A nanobody against a Burkholderiaceae copper-binding protein

The surface that this nanobody covers on its target, a copper-binding protein from Burkholderiaceae, is made of strands and their adjoining loops. Methionines, a proline and branched aliphatic side chains make much of it nonpolar, while arginines and aspartates supply charge.

Target sequence: MKQIIIALVCLLSSYAIANPEWVNGEIVRIDPSRDRIVLKHEYIASIRMHAMTMPFGTSKDLNLDAYRPGDKVRFQIKVVDGTLDIAAIEKLK

Starting nanobody: QVQLQESGGGLVQPGGSLRLSCAASGFTVSDYLMYWVRQAPEKGLEWVSTIYPRTDTTYYKDSVKGRFTVSRDNAKNTLYLQMNSLKPEDAAQYYCATTDISGDATTYRGQGTQVTVSS

The predicted pose of the binder on its target:
Amino acid sequence: MKQIIIALVCLLSSYAIANPEWVNGEIVRIDPSRDRIVLKHEYIASIRMHAMTMPFGTSKDLNLDAYRPGDKVRFQIKVVDGTLDIAAIEKLK
Amino acid sequence: QVQLQESGGGLVQPGGSLRLSCAASGFTVSDYLMYWVRQAPEKGLEWVSTIYPRTDTTYYKDSVKGRFTVSRDNAKNTLYLQMNSLKPEDAAQYYCATTDISGDATTYRGQGTQVTVSS
Repeated sequence: MKQIIIALVCLLSSYAIANPEWVNGEIVRIDPSRDRIVLKHEYIASIRMHAMTMPFGTSKDLNLDAYRPGDKVRFQIKVVDGTLDIAAIEKLK
Repeated sequence: QVQLQESGGGLVQPGGSLRLSCAASGFTVSDYLMYWVRQAPEKGLEWVSTIYPRTDTTYYKDSVKGRFTVSRDNAKNTLYLQMNSLKPEDAAQYYCATTDISGDATTYRGQGTQVTVSS
């Protein structure tokens, strides 16, 4: 009597595997006293942001001690309280 | 509907000053990261300044520090860029911008306003 629809919806959700967006960039400056990093970044498609150099917020959970200005990186963004923060960052080889 | 409208551009001599305005509608400017970018002829888009929501925390491109001041007037829902000690290299179309209004994952900017610095 009518529970078949629920099972179909659950099956569709199993195909939602997404690769999170990674954006290439270069570190211009690290400002730990203000919890900011300045990146020269390529186009960010998820928010339609043109390539430019701008500051992004960082958290204490990001270990930036191994990073230096000039490092080529890839990073992910997140929106926190109306600001743009770094969700993840890695050096490019 | 989100809209941004820049104004206050014009022609000035080197060393002069201009104040740009960015009138916003459809959102509250103090709730979002707001920034200024510029584009000169035959050049890429260049970030100028950022002001963070709910604080007076600001960032500037190194070449404009001490000369430019970003601010907002929350009662008028308007962003400003005060530009002092203008140089020929500051001549550009200036845009205000914001991103991710109401979680819509998009970047908004206005039509821009032209700043010309005569030598």

All structures and binding effects here are computed rather than measured, and may be mistaken. Residues are numbered sequentially along each chain, without an antibody numbering scheme. Every substitution is in the binder, and each mutant is made from and compared with the template, the best design so far.

1. Tyr59Trp is predicted to bind more loosely than the template, which is the starting nanobody. The binder's Tyr59, in CDR2, lies against target Arg34, Arg36 and Pro55. The larger indole may fit poorly there, but the mutant cannot be placed reliably on the target, so this remains an inference.

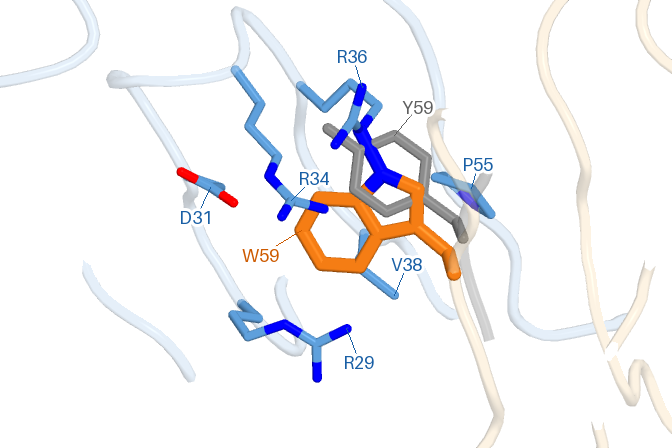
Tyr59Trp near target Arg34, Arg36 and Pro55, with the old side chain gray, the new one orange and target residues blue. Dashes in these pictures mark polar contacts in a single prediction; the discussion ignores those that don't recur across predictions.

2. The Thr107Gly form is expected to grip the target less tightly. In CDR3, the binder's Thr107 hydrogen-bonds to the backbone of target Ile47 through both its main chain and its hydroxyl. Glycine lacks the hydroxyl and makes the chain more flexible, which could loosen this pairing, although the mutant's own contacts are uncertain.

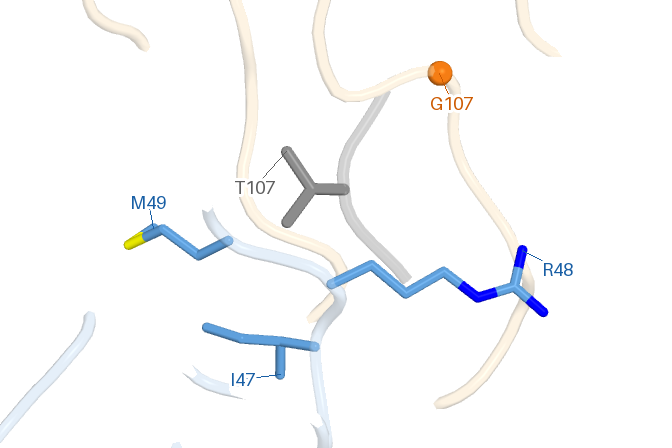
Thr107Gly, laid onto the template's pose, beside target Ile47, Arg48 and Met49.

3. Pro53Met/Ala105Gly appears to impair the modelled binding. The binder's Pro53, in CDR2, rests on target Thr83, while its Ala105, in CDR3, only grazes target Ser46 and Ile47. Both substitutions free the backbone and may make the loops costlier to order, but no dependable structure shows what either does.

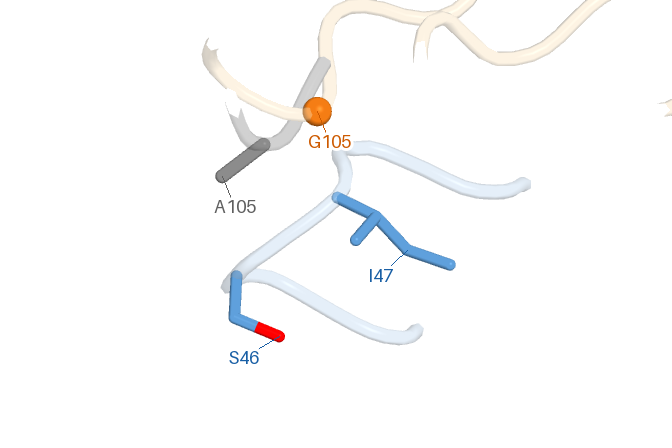
Ala105Gly beside target Ser46 and Ile47.

4. Against the target, Pro53Gly/Thr58Ala is predicted to perform worse than the template. The proline ring that meets target Thr83 is again removed, along with the hydroxyl of binder Thr58, whose backbone hydrogen-bonds to target Arg34. Alanine could keep a backbone bond, so suspicion falls on losing the proline, though the substitutions are not separated and the new pose is unresolved.

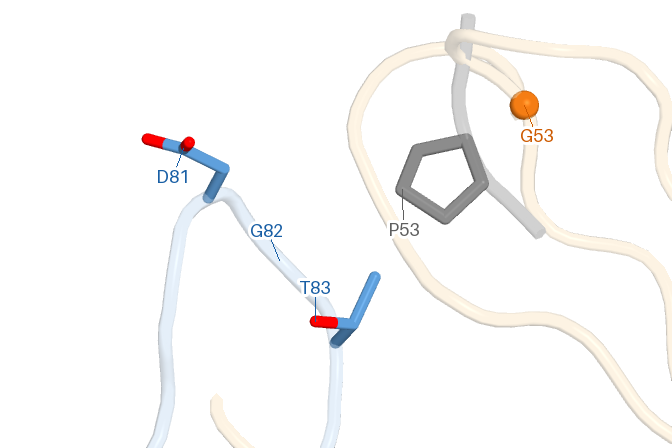
Pro53Gly, laid onto the template's pose, near target Asp81, Gly82 and Thr83.

5. Ser30Arg/Tyr52Trp is computed to bind more tightly and becomes the template. The binder's Tyr52, in CDR2, touches target Arg36 and Thr83 and hydrogen-bonds to that arginine. Tryptophan gives up the bond, keeps both neighbours and spreads over target Pro55, Phe56 and Gly57, while binder Thr58 and Tyr59 lose their hold on target Arg34. Position 30, in CDR1, makes no lasting contact before or after, so the broader aromatic surface is the likelier explanation, though it is not tested alone.

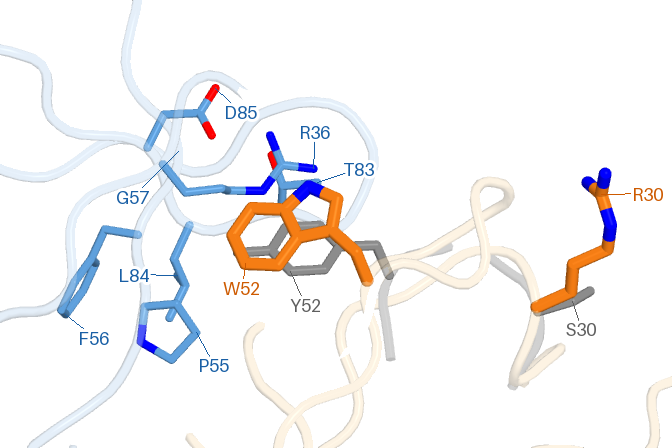
Ser30Arg/Tyr52Trp, with target Arg36, Pro55, Phe56, Gly57 and Thr83.

6. The Thr99Val/Ile101Gly form is predicted to grip more tightly, and both CDR3 substitutions are carried forward. Valine replaces a hydroxyl with a methyl, staying on target Ile47 and trading target Leu84 for Val79. The binder's Gly101 brushes that valine, whereas Ile101 had no steady partner, and its Asp100 leaves it. Binder Tyr59 gains a hydrogen bond to target Arg36, and binder Thr107 meets target Met49, moving its hydroxyl bond from the backbone of target Ile47 to that of Arg48. A better nonpolar match and a more accommodating loop may both contribute.

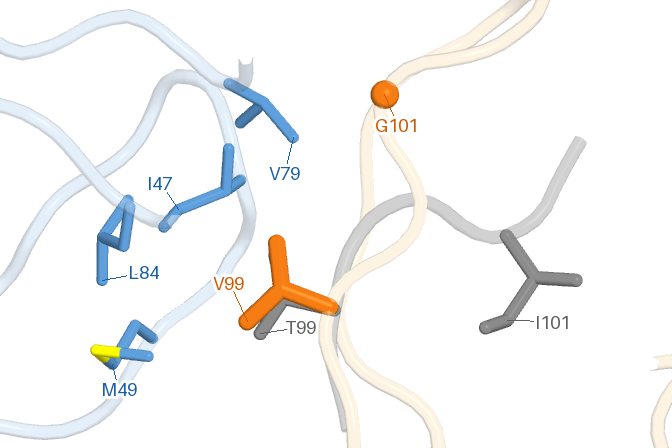
Thr99Val/Ile101Gly, with target Ile47, Met49, Val79 and Leu84.

7. Thr106Glu/Thr107Asp appears to impair the computed binding severely. The binder's Glu106 leans on target Arg48, which threonine only skimmed, but its Asp107 loses the bonds to the target backbone and the contact with target Met49. The pose shifts, parting binder Val99 from target Ile47 and breaking the bond from binder Tyr59 to target Arg36. A nearby arginine seems insufficient to repay placing carboxylates along this stretch.

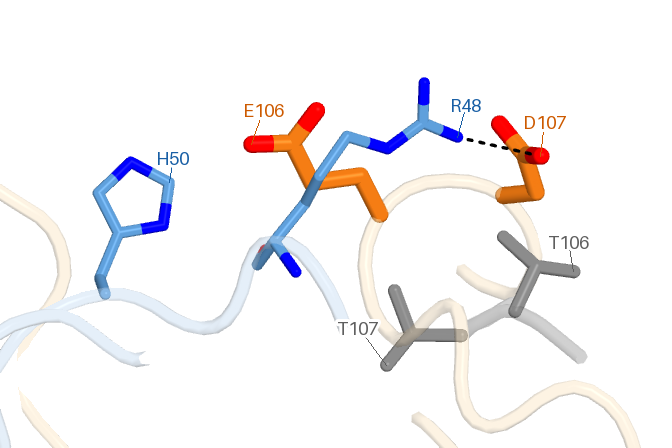
Thr106Glu/Thr107Asp near target Arg48 and His50, with the old binder laid onto the new pose.

8. Against the target, Tyr59Gln/Val99Met is expected to perform far worse than the template. Glutamine stays on target Arg36 and Pro55 but lacks the tyrosine's hydrogen bonds to target Asp31 and Arg36. Methionine keeps target Val79 and reaches Leu84 instead of Ile47, which binder Ala105 now contacts. Binder Thr50 and Thr57 also lose their packing. Flexible chains may fill these sites less well than a ring and a compact branch, though the blame cannot be divided.

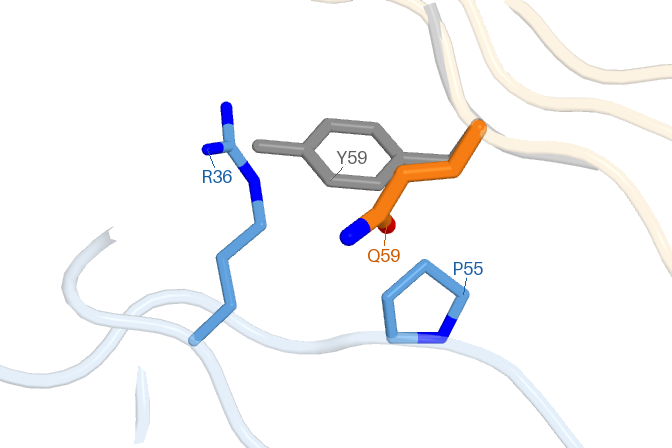
Tyr59Gln near target Arg36 and Pro55, with the old binder laid onto the new pose.

9. Pro53Ala/Thr107Glu is predicted to be a looser binder than the template. Alanine only glances off target Thr83, where proline was seated. Glutamate preserves the main-chain pairing with target Ile47 and the contact with Met49, but not the bond to the Arg48 backbone. Either substitution may be responsible, and a new contact between binder Val99 and target Leu84 apparently does not compensate.

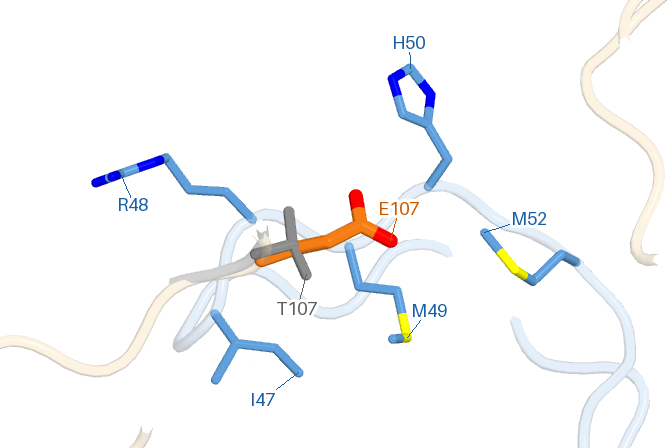
Thr107Glu beside target Ile47, Arg48 and Met49.

10. The Trp52Asp/Ala105Trp form is computed to grip far less tightly. Aspartate removes the indole that spans target Arg36, Pro55, Phe56, Gly57 and Thr83, while the new tryptophan adds bulk where alanine lightly met target Ser46, Ile47 and Arg48. Lost packing and crowding are both plausible, but no trustworthy pose emerges to distinguish them.

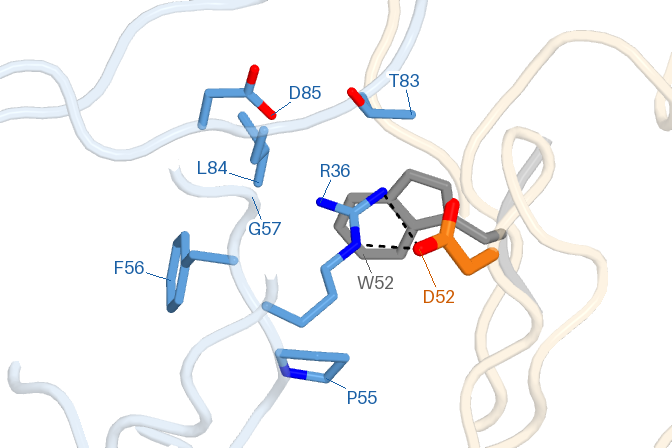
Trp52Asp, with target Arg36, Pro55, Phe56, Gly57 and Thr83.

11. Trp52Tyr/Thr107Phe appears to weaken the modelled binding greatly. Of the tryptophan's partners, tyrosine retains only target Arg36. Phenylalanine keeps the pairing with target Ile47 and the contact with Met49, but has no hydroxyl for the Arg48 backbone. Binder Leu33 gains target Thr83 as binder Thr50 leaves target Pro55. The result fits a preference for the larger ring at position 52, without isolating it.

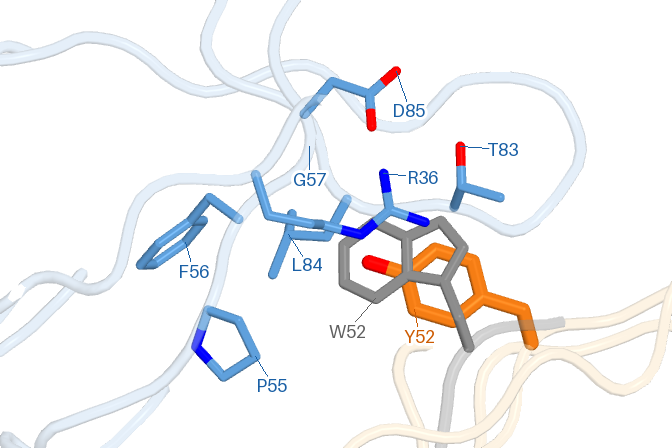
Trp52Tyr, with target Arg36, Pro55, Phe56, Gly57 and Thr83.

12. Against the target, Thr57Asp is predicted to perform better than the template, and replaces it. The binder's Thr57, in CDR2, simply rests against target Arg34. Aspartate lies against both target Arg34 and Arg36 and forms salt bridges with them. The gain belongs to this lone substitution, and probably comes from setting a short, negatively charged side chain beside neighbouring positive groups.

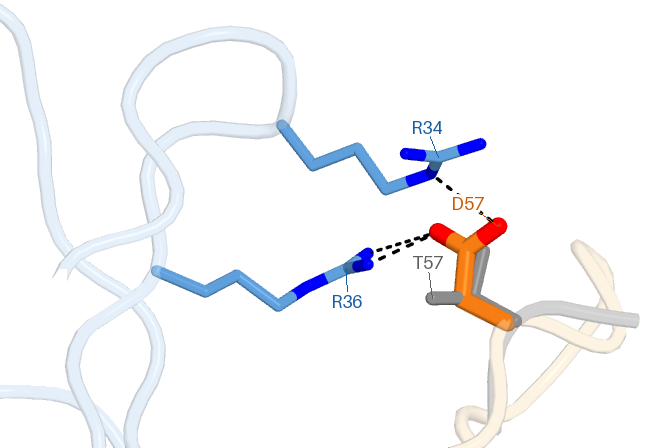
Thr57Asp beside target Arg34 and Arg36.

13. Thr50Glu/Tyr59Phe is computed to bind on a par with the template and is not kept. Binder position 50, in CDR2, contacts target Pro55 with either side chain. Phenylalanine forfeits the hydrogen bonds to target Asp31 and Arg36, but stays on Arg36 and Pro55 and adds Arg34. Binder Leu33 gains target Leu84, while binder Tyr35, Trp47 and Trp52 each shed some packing. The gains and losses may roughly cancel.

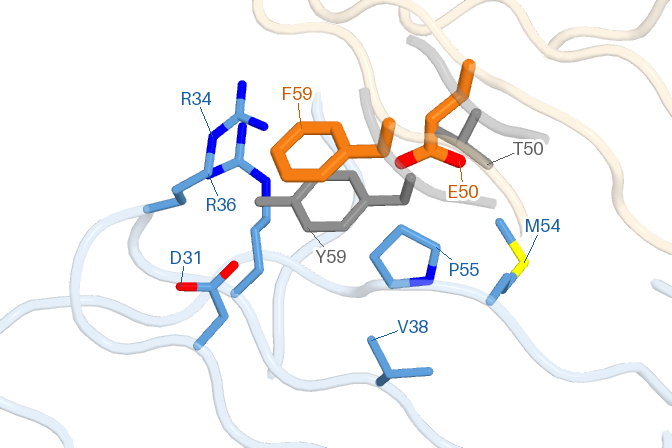
Thr50Glu/Tyr59Phe, with target Asp31, Arg34, Arg36 and Pro55.

14. The Tyr35Asn/Tyr59Phe form is expected to grip less tightly. In CDR1, the binder's Tyr35 packs against target Met49 and Met54, whereas the small, polar asparagine scarcely reaches Met52 and Met54, and binder Leu33 takes up contact with the latter. Phenylalanine behaves as before, but binder Asp57 loses its arginine packing and its salt bridge to target Arg34. Methionines pack well against aromatic rings, so comparison with mutant 13 points tentatively to Tyr35Asn.

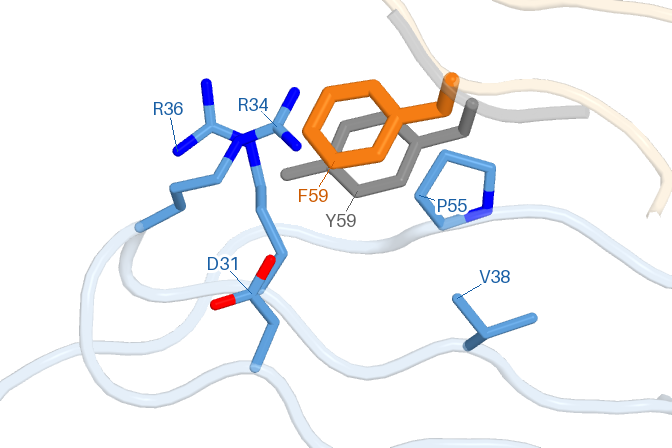
Tyr59Phe near target Asp31, Arg34, Arg36 and Pro55.

15. Asp31Asn appears to have essentially no effect on predicted binding, and the template stands. This CDR1 residue of the binder makes only marginal contact with target Asp81 and Gly82 in either form. Removing a negative charge near an aspartate might relieve repulsion, but the position is probably too peripheral for that to matter.

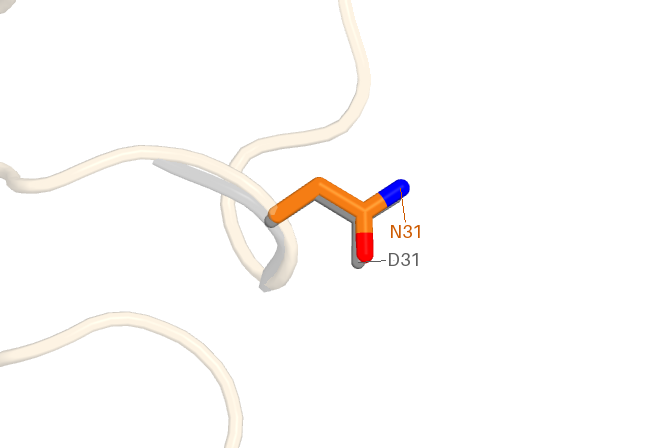
Asp31Asn, with no target residue close enough to be drawn.

16. Against the target, Ala105Pro is predicted to perform about as well as the template, and is not adopted. Alanine and proline alike just brush target Ser46, Ile47 and Val79. This part of CDR3 seems to accept a more constrained backbone without profiting from it.

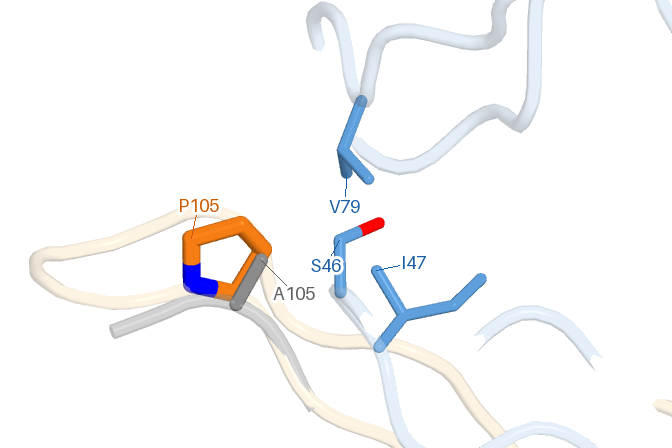
Ala105Pro near target Ser46, Ile47 and Val79.

17. Tyr59Phe/Gly101Ala is computed to bind about as tightly as the template, which is retained. Phenylalanine again exchanges hydrogen bonds for packing, here adding target Arg34 and Val38. Alanine loses glycine's faint contact with target Val79, which binder Asp100 now meets. Binder Asp57 packs less closely but keeps its salt bridges, and binder Thr107 loses its bond to the backbone of target Arg48. That bond alone therefore seems unlikely to explain the earlier results at position 107.

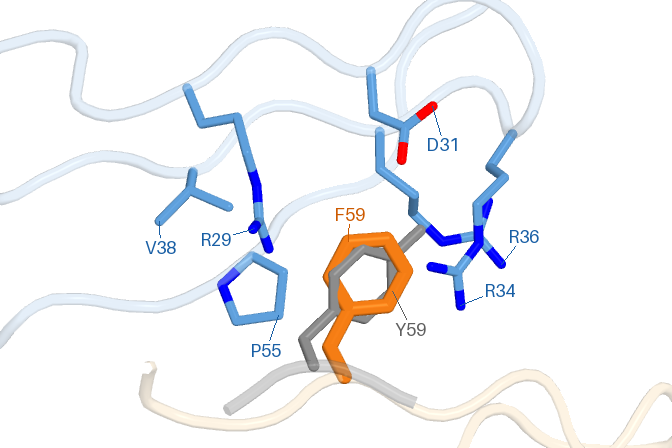
Tyr59Phe, with target Asp31, Arg34, Arg36, Val38 and Pro55.

The best design overall is mutant 12, which carries Ser30Arg/Tyr52Trp/Thr57Asp/Thr99Val/Ile101Gly. It is predicted to bind far better than the starting nanobody, and its interface is modelled with confidence.

Final nanobody: QVQLQESGGGLVQPGGSLRLSCAASGFTVRDYLMYWVRQAPEKGLEWVSTIWPRTDDTYYKDSVKGRFTVSRDNAKNTLYLQMNSLKPEDAAQYYCATVDGSGDATTYRGQGTQVTVSS

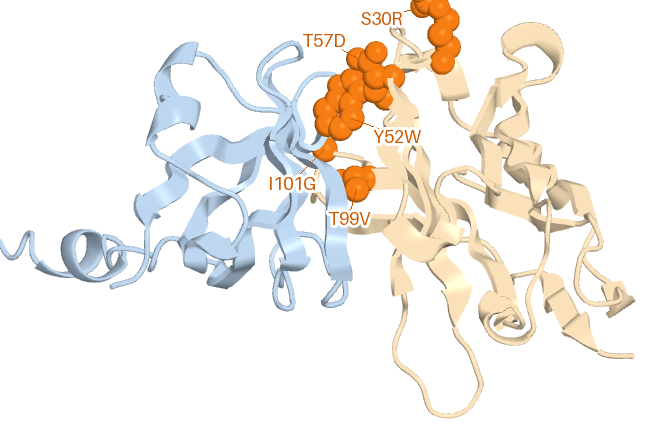
The whole final complex, with the target pale blue, the binder pale orange and the side chains that differ from the start as orange spheres.

The predictions favor a binder that combines broad aromatic packing with well-placed charge. In CDR2, this means tryptophan at 52 across target Pro55, Phe56 and Gly57, aspartate at 57 beside target Arg34 and Arg36, and a tyrosine or phenylalanine ring at 59. In CDR3, they favor a compact valine at 99 against target Ile47 and Val79, introduced together with glycine at 101, and threonine at 107 along the target backbone. Binder Tyr35 and Pro53 seem worth keeping, although that evidence comes from paired substitutions.

The framework also takes part, though its contacts are untested. Binder Val37, Leu45 and Trp47 cover target His50 and Met52 through Pro55, while the binder's Tyr60 backbone and Asp62 engage target Arg29.

The changes tried singly at binder positions 31 and 105 offer no predicted gain. The predictions disfavor tryptophan at 59 and designs that shrink the aromatic residues at 35 or 52, remove the proline at 53, put flexible chains at both 59 and 99, or replace the threonine at 107 with glycine, an acid or a bulky ring.